Client: The target is muconolactone D-isomerase from an unclassified Rhodanobacter: MNFLLNIIVRMQDVDASTKCALMKQEHIAAREHIANGQLRHIWRTPAQSGNWSIWDVDSTTELHEIVSGLPLYPWMTVTVHPLAAHPLMPHVKEAGLSGSDT

My starting binder is this nanobody: QVQLVESGGGLVQPRGSLRLSCAASGFTLSDYEMSWYRQAPGKEREMVSTIRSSGRTTNYSDSVKGRFTISRDNAKNTVYLHMNSLKPEDTAVYYCNAPFIKSIPWGQGTQVTVSS

Predicted starting complex, target first:
Amino acid sequence: MNFLLNIIVRMQDVDASTKCALMKQEHIAAREHIANGQLRHIWRTPAQSGNWSIWDVDSTTELHEIVSGLPLYPWMTVTVHPLAAHPLMPHVKEAGLSGSDT
Amino acid sequence: QVQLVESGGGLVQPRGSLRLSCAASGFTLSDYEMSWYRQAPGKEREMVSTIRSSGRTTNYSDSVKGRFTISRDNAKNTVYLHMNSLKPEDTAVYYCNAPFIKSIPWGQGTQVTVSS
């Protein structure tokens, strides 16, 4: 299932050393989701603290648990847009290890 | 109560086979991607294989490819790991979990021992 997320991050009341540590943990988590094929795309929002991203996960429950478990979640405002397949863009097969599964 | 219970481990001879089971309770397994992990003594826990709720396999570690098969039965709230051609280096405690899901605690695991 595909979801478009907008994330805004507001950490004004967090000291610099804590913010640096949390950003490192957030990047580690994001790299793992990229490697697992869940975080498909991520872009910075220009001139803003935050991003736009596309997630491929198995349910709205799984999406909630993943996002609410991110290191920066307490400082995030998250907007979720569920996406359906479009006839002009046919389904993309899973990349990596699973090309023969049905 | 949210719980994962691994079973089916034991002592086997080299080139033997085992089937591990992972029973989920207190949550709906079909909502999640599920993984098997293993931890050998003195080593970090490593991912072995991952399966989507659809039954599509997303990953096998290079060390187990062609020997291990992950599967799931969502109606039984259960994930399986079928292990063939077992080697002494497969000796570890095996765990299942939903990757990146903090609300699902680790189980006790199941010990697999392959005699040398």

Consultant: All structures and binding outcomes here are predictions; none is measured.

Client: Numbering each chain sequentially, does the binder substitution S53N weaken or strengthen the association?

Consultant: It weakens the predicted association. Position 53 lies in CDR2, but neither this design nor the starting one docks reliably, so contacts cannot explain why.

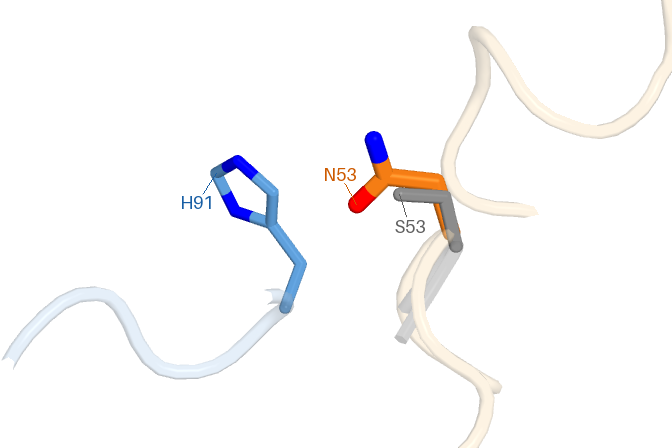
S53N near target H91, with the old binder overlaid on the new pose, the old side chain gray, the new one orange and the target blue. Here and below, any dashes link polar atoms that lie close in one sampled model; only those that persist from model to model count as bonds in the text.

Client: What does Y32R, in CDR1, do to the interaction?

Consultant: It loosens the modelled interaction. An aromatic ring gives way to a flexible, positive side chain, but the binder's placement is too uncertain to interpret.

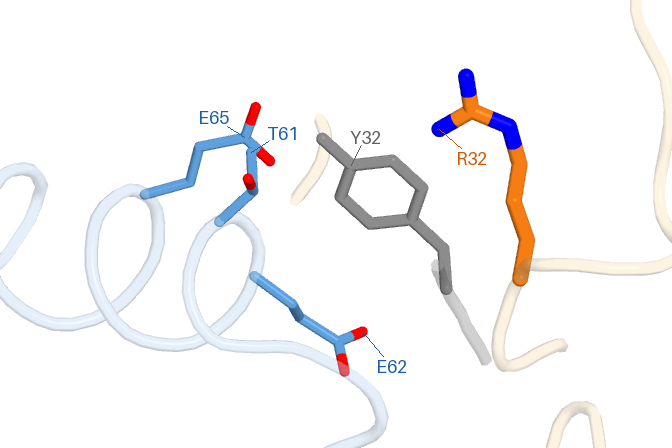
Y32R with target T61, E62 and E65.

Client: Would R52H, in CDR2, make it bind any differently?

Consultant: Yes, more weakly than the starting design, as predicted. Histidine is shorter than arginine and mostly neutral, though again there is no dependable pose to reason from.

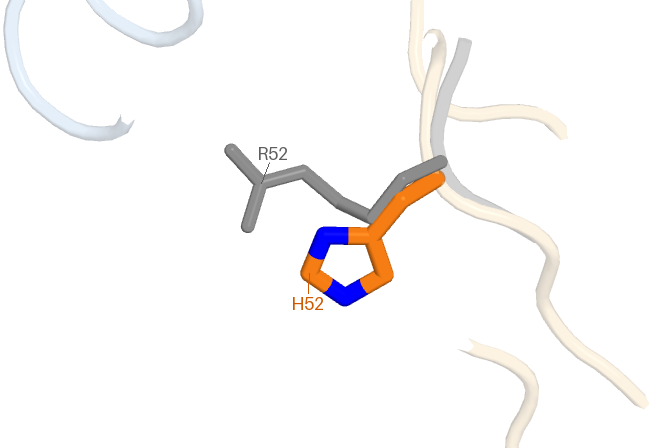
R52H, with the old binder overlaid on the new pose and no target residue near enough to draw.

Client: Can you estimate whether D31S with Y32F improves, impairs or maintains binding?

Consultant: The pair is expected to impair it. CDR1 loses a negative charge and the ring's hydroxyl, and the binder still finds no convincing position.

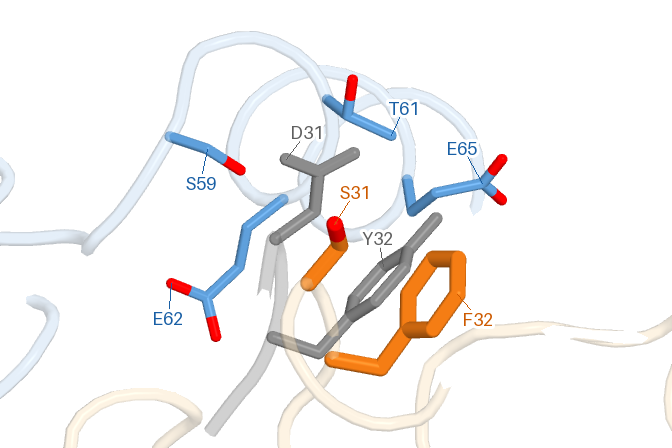
D31S and Y32F with target S59, T61, E62 and E65.

Client: Is binding impaired by E33R, in CDR1?

Consultant: Not at all; predicted binding is greatly enhanced, making this the best design so far. With glutamate there is no reliable pose, whereas arginine forms a salt bridge with target D58, hydrogen-bonds to the backbones of target N36 and D56, and rests against Q38. Its own backbone bonds to target E62. This acidic patch probably repels glutamate and welcomes a long, positive hydrogen-bond donor. E33R carries forward.

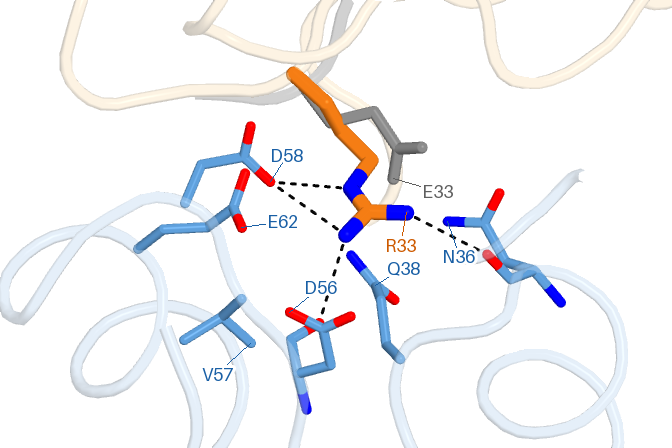
E33R with target N36, Q38, D56, D58 and E62.

Client: On that background, does Y32H plus F100M weaken or strengthen the association?

Consultant: It weakens the computed association sharply. Beforehand, binder Y32 leans on target E62, and F100, in CDR3, lies against target E32, H33 and N36. With histidine and methionine the pose becomes uncertain, and neither substitution can be blamed individually.

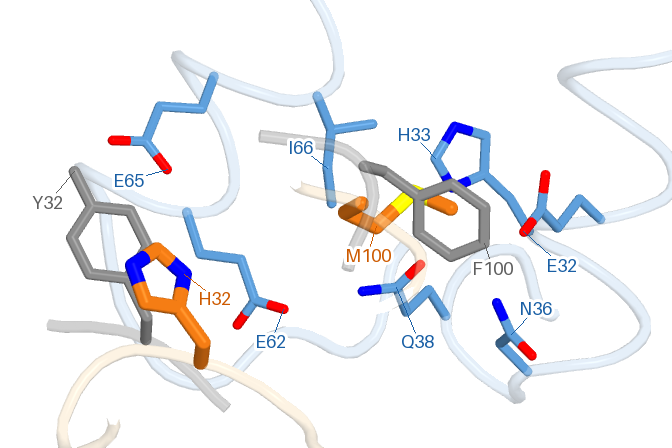
Y32H and F100M with target E32, H33, N36 and E62.

Client: What does Y32R do now that E33R is present?

Consultant: It greatly loosens the predicted interaction. Tyrosine's ring sits against target E62, while arginine leaves no trustworthy pose. Positive charge near an acidic surface is apparently not enough; the ring's shape may matter more here.

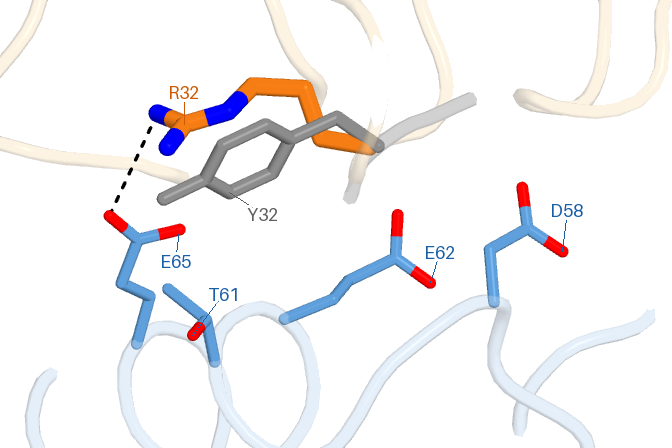
Y32R with target D58, T61, E62 and E65.

Client: Would R33Y bind any differently from the best design so far?

Consultant: Yes, more weakly in the model. Tyrosine touches target Q38 and I66 and keeps the backbone bond to E62, but loses arginine's salt bridge and bonds to the target backbone. The pose shifts, taking binder D31 off target S59 and T61. New contacts, binder Y37 with target E32 and binder T50 with target N36, seem insufficient compensation.

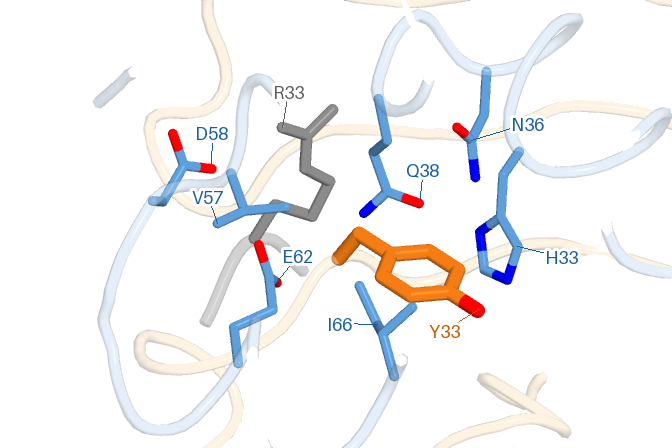
R33Y with target N36, Q38, D58, E62 and I66.

Client: What is your estimate for D31S together with T58A?

Consultant: They likely impair binding severely, as the predicted pose is no longer reliable. Binder D31 normally nestles against target S59 and T61, with a backbone hydrogen bond to S59, while T58 in CDR2 has no consistent partner. That suggests D31S is responsible, without isolating it.

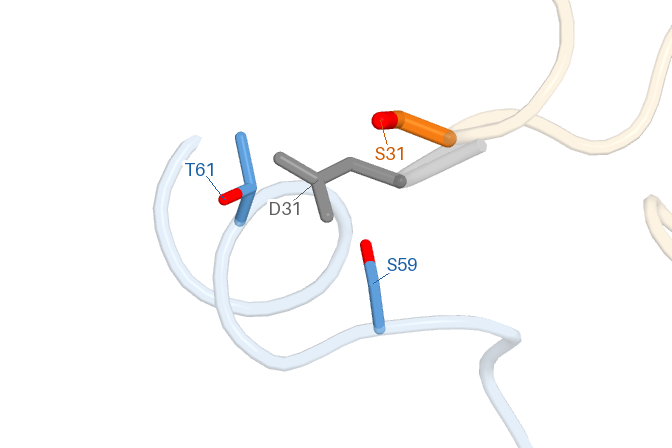
D31S with target S59 and T61.

Client: Is binding impaired by D31K with S54H?

Consultant: Yes, predicted binding is heavily impaired, and the docking becomes uncertain. Lysine reverses the charge beside target S59 and T61, while histidine enlarges a CDR2 residue that only grazes target E94. Either could be the cause.

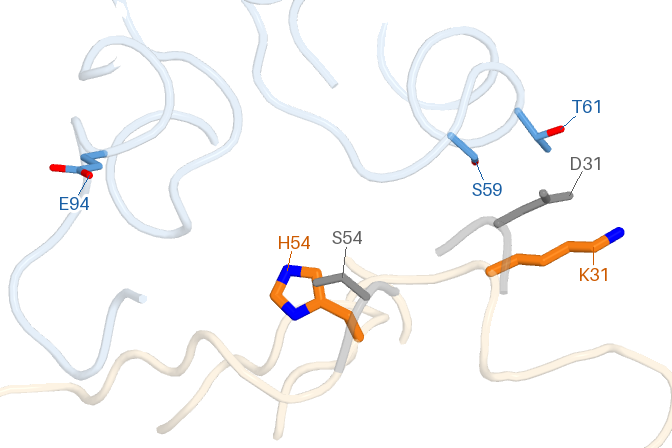
D31K and S54H with target S59, T61 and E94.

Client: Does Y32F with N59D weaken or strengthen the association?

Consultant: It strengthens the modelled association, so both join E33R in the best design so far. Phenylalanine, lacking tyrosine's hydroxyl, contacts target E65 as well as E62. Binder position 59, in CDR2, makes no lasting contact before or after. Elsewhere, binder P99 meets target N36, and binder D31 loses its packing against target S59. A better-seated ring is plausible, but the credit belongs to the pair.

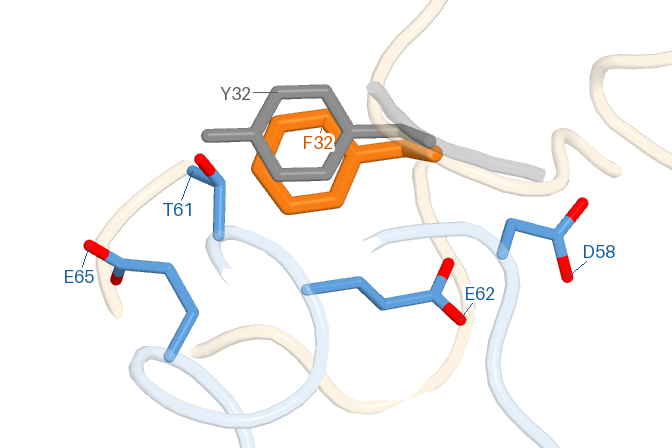
Y32F with target D58, T61, E62 and E65.

Client: Tell me what S53K does to the interaction.

Consultant: It loosens the predicted interaction drastically. Serine hydrogen-bonds to target D58 through both hydroxyl and backbone. Lysine keeps the backbone bond and packing, but the side-chain bond goes, as does binder R33's salt bridge to that aspartate. The longer residue probably crowds this network despite its complementary charge.

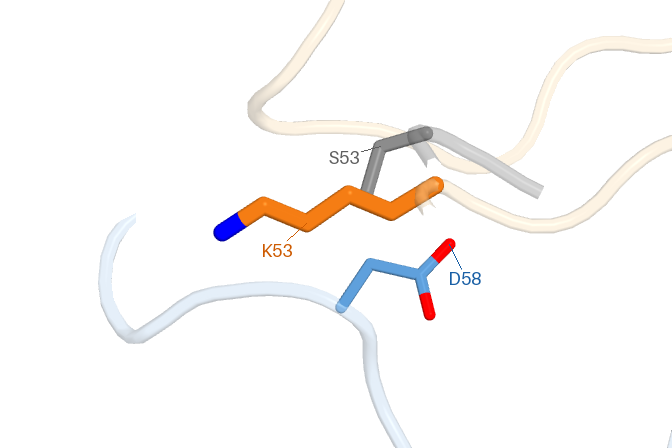
S53K with target D58.

Client: Would R52Y leave the nanobody binding any differently?

Consultant: Yes, far more weakly, by prediction. Binder R52 forms salt bridges with target D56 and D58, and with tyrosine no credible pose remains. A neutral ring presumably cannot replace a positive group spanning two carboxylates.

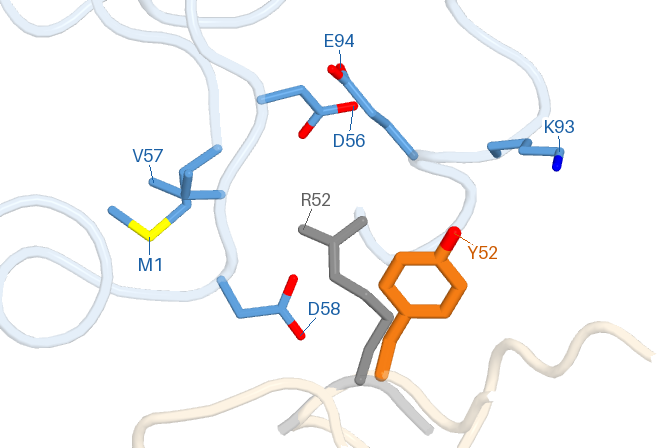
R52Y with target M1, D56, D58 and E94.

Client: Would you expect F100G to improve, impair or maintain binding?

Consultant: It is expected to improve binding, and it joins the best design so far. Phenylalanine presses against target E32 and N36, whereas glycine merely brushes that area. Gains appear elsewhere: binder M47 meets target L97, binder R52 bonds to the backbone of target A95, and binder T57 bonds to target E94, although binder K102 loses packing against target G69. Removing bulk from CDR3 may let the rest of the nanobody settle better.

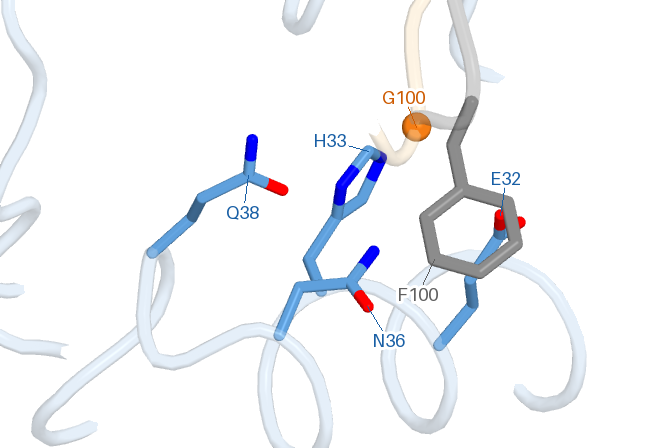
F100G with target E32, H33, N36 and Q38.

Client: Is binding impaired by S53Y?

Consultant: Yes, computed binding is badly impaired. Tyrosine retains the packing and backbone bond with target D58, but not serine's side-chain bond. Binder R33 loses its salt bridge to target D58 and its backbone bond to E62, and binder R52 loses its bond to target A95. As with lysine, the site seems too tight for a large residue.

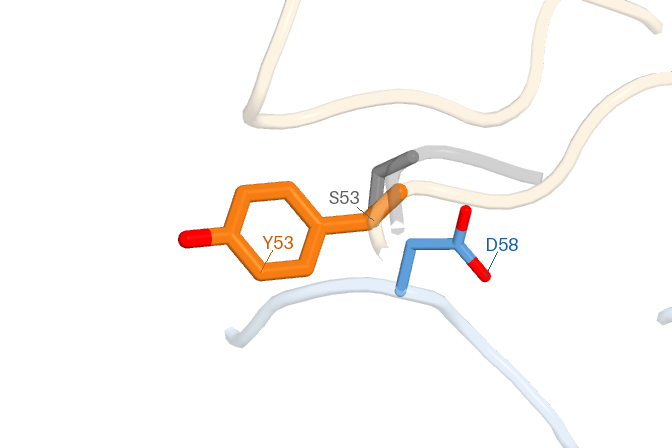
S53Y with target D58.

Client: Does reverting the earlier pair, through F32Y and D59N, weaken or strengthen the association?

Consultant: It weakens the predicted association greatly. In the best design so far, F32 lies against target E62 and E65, and binder D59 now touches target G96 and L97, bonding to the latter's backbone. Neither replacement holds a stable contact. The pose moves, bringing binder S35 and Y37 to target N36 and E32, but costing binder D31's contacts and R33's salt bridge to target D58. The two substitutions' effects remain inseparable.

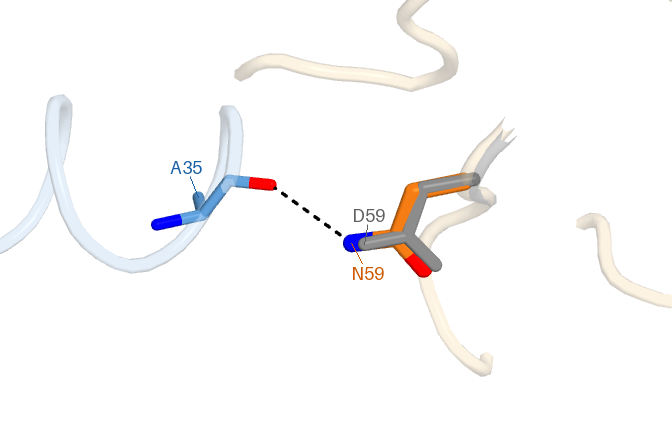
D59N near target A35, with the old binder overlaid on the new pose.

Client: What do R56K and D59Y, both in CDR2, do to the interaction?

Consultant: Nothing notable; the modelled interaction holds, and neither is carried forward. Binder position 56 has no persistent contact either way. Tyrosine still lies against target G96 and L97 without aspartate's hydrogen bond, and binder T57 gains contact with target A95. Packing may make up for the lost bond.

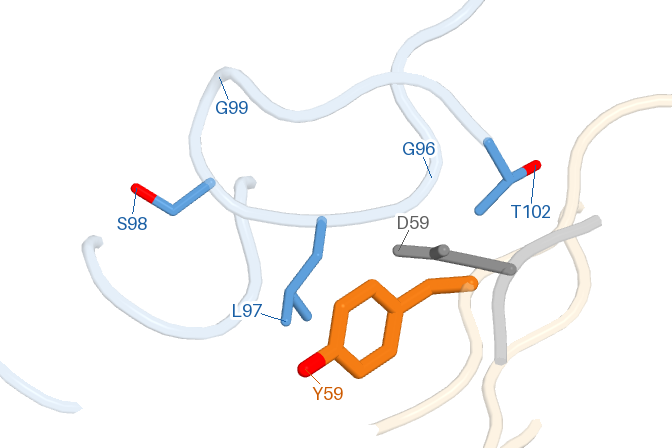
D59Y with target G96, L97, S98, G99 and T102.

Client: Would R33Q bind any differently from the best design so far?

Consultant: Yes, it is predicted to bind more weakly. Arginine by now makes salt bridges with both target D58 and E62, besides bonding to the target backbone. Glutamine bonds to those two acids only through its own backbone. Binder S53 also loses its side-chain bond to target D58, though binder K102 regains packing against target G69. Polarity without charge appears insufficient.

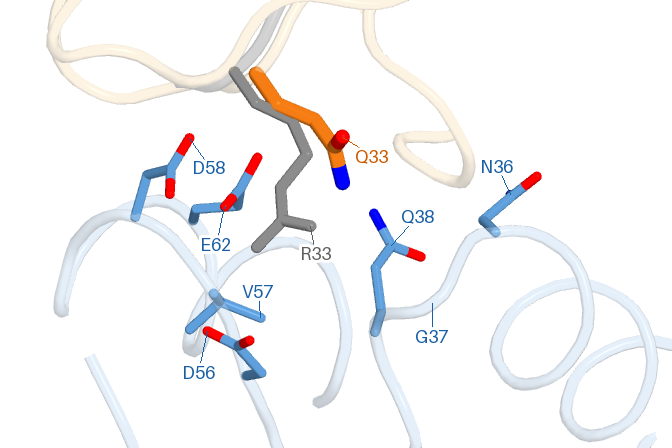
R33Q with target N36, D56, D58 and E62.

Client: Which design is best overall?

Consultant: The one carrying Y32F, E33R, N59D and F100G. It has a confidently modelled interface and is predicted to bind far better than the starting nanobody.

Its sequence is: QVQLVESGGGLVQPRGSLRLSCAASGFTLSDFRMSWYRQAPGKEREMVSTIRSSGRTTDYSDSVKGRFTISRDNAKNTVYLHMNSLKPEDTAVYYCNAPGIKSIPWGQGTQVTVSS

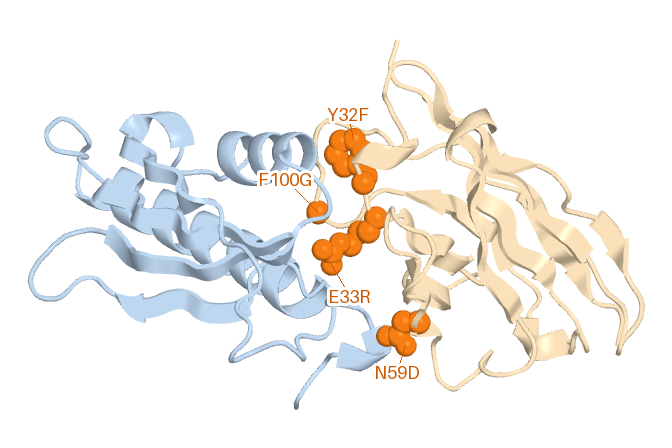
The final complex, with the target pale blue, the binder pale orange and side chains that differ from the start as orange spheres.

Client: What does this target want from a binder?

Consultant: The predictions favor arginines at binder positions 33 and 52, facing the target's acidic patch of D56, D58 and E62, with a small hydrogen-bonding serine at 53. All three converge on target D58.

Around that core, they favor binder D31 beside target S59 and T61, and phenylalanine at 32 against the helix bearing target E62 and E65. Binder position 59 suits aspartate or, apparently, tyrosine against target G96 and L97, while binder M47, T50 and T57 engage target L97 or E94. In CDR3, glycine is preferred to phenylalanine at 100, leaving P99, I101, K102 and S103 to make the contacts.

They argue against removing either arginine, enlarging position 53, or adding positive charge just because acids are nearby, as with arginine at 32 or lysine at 53.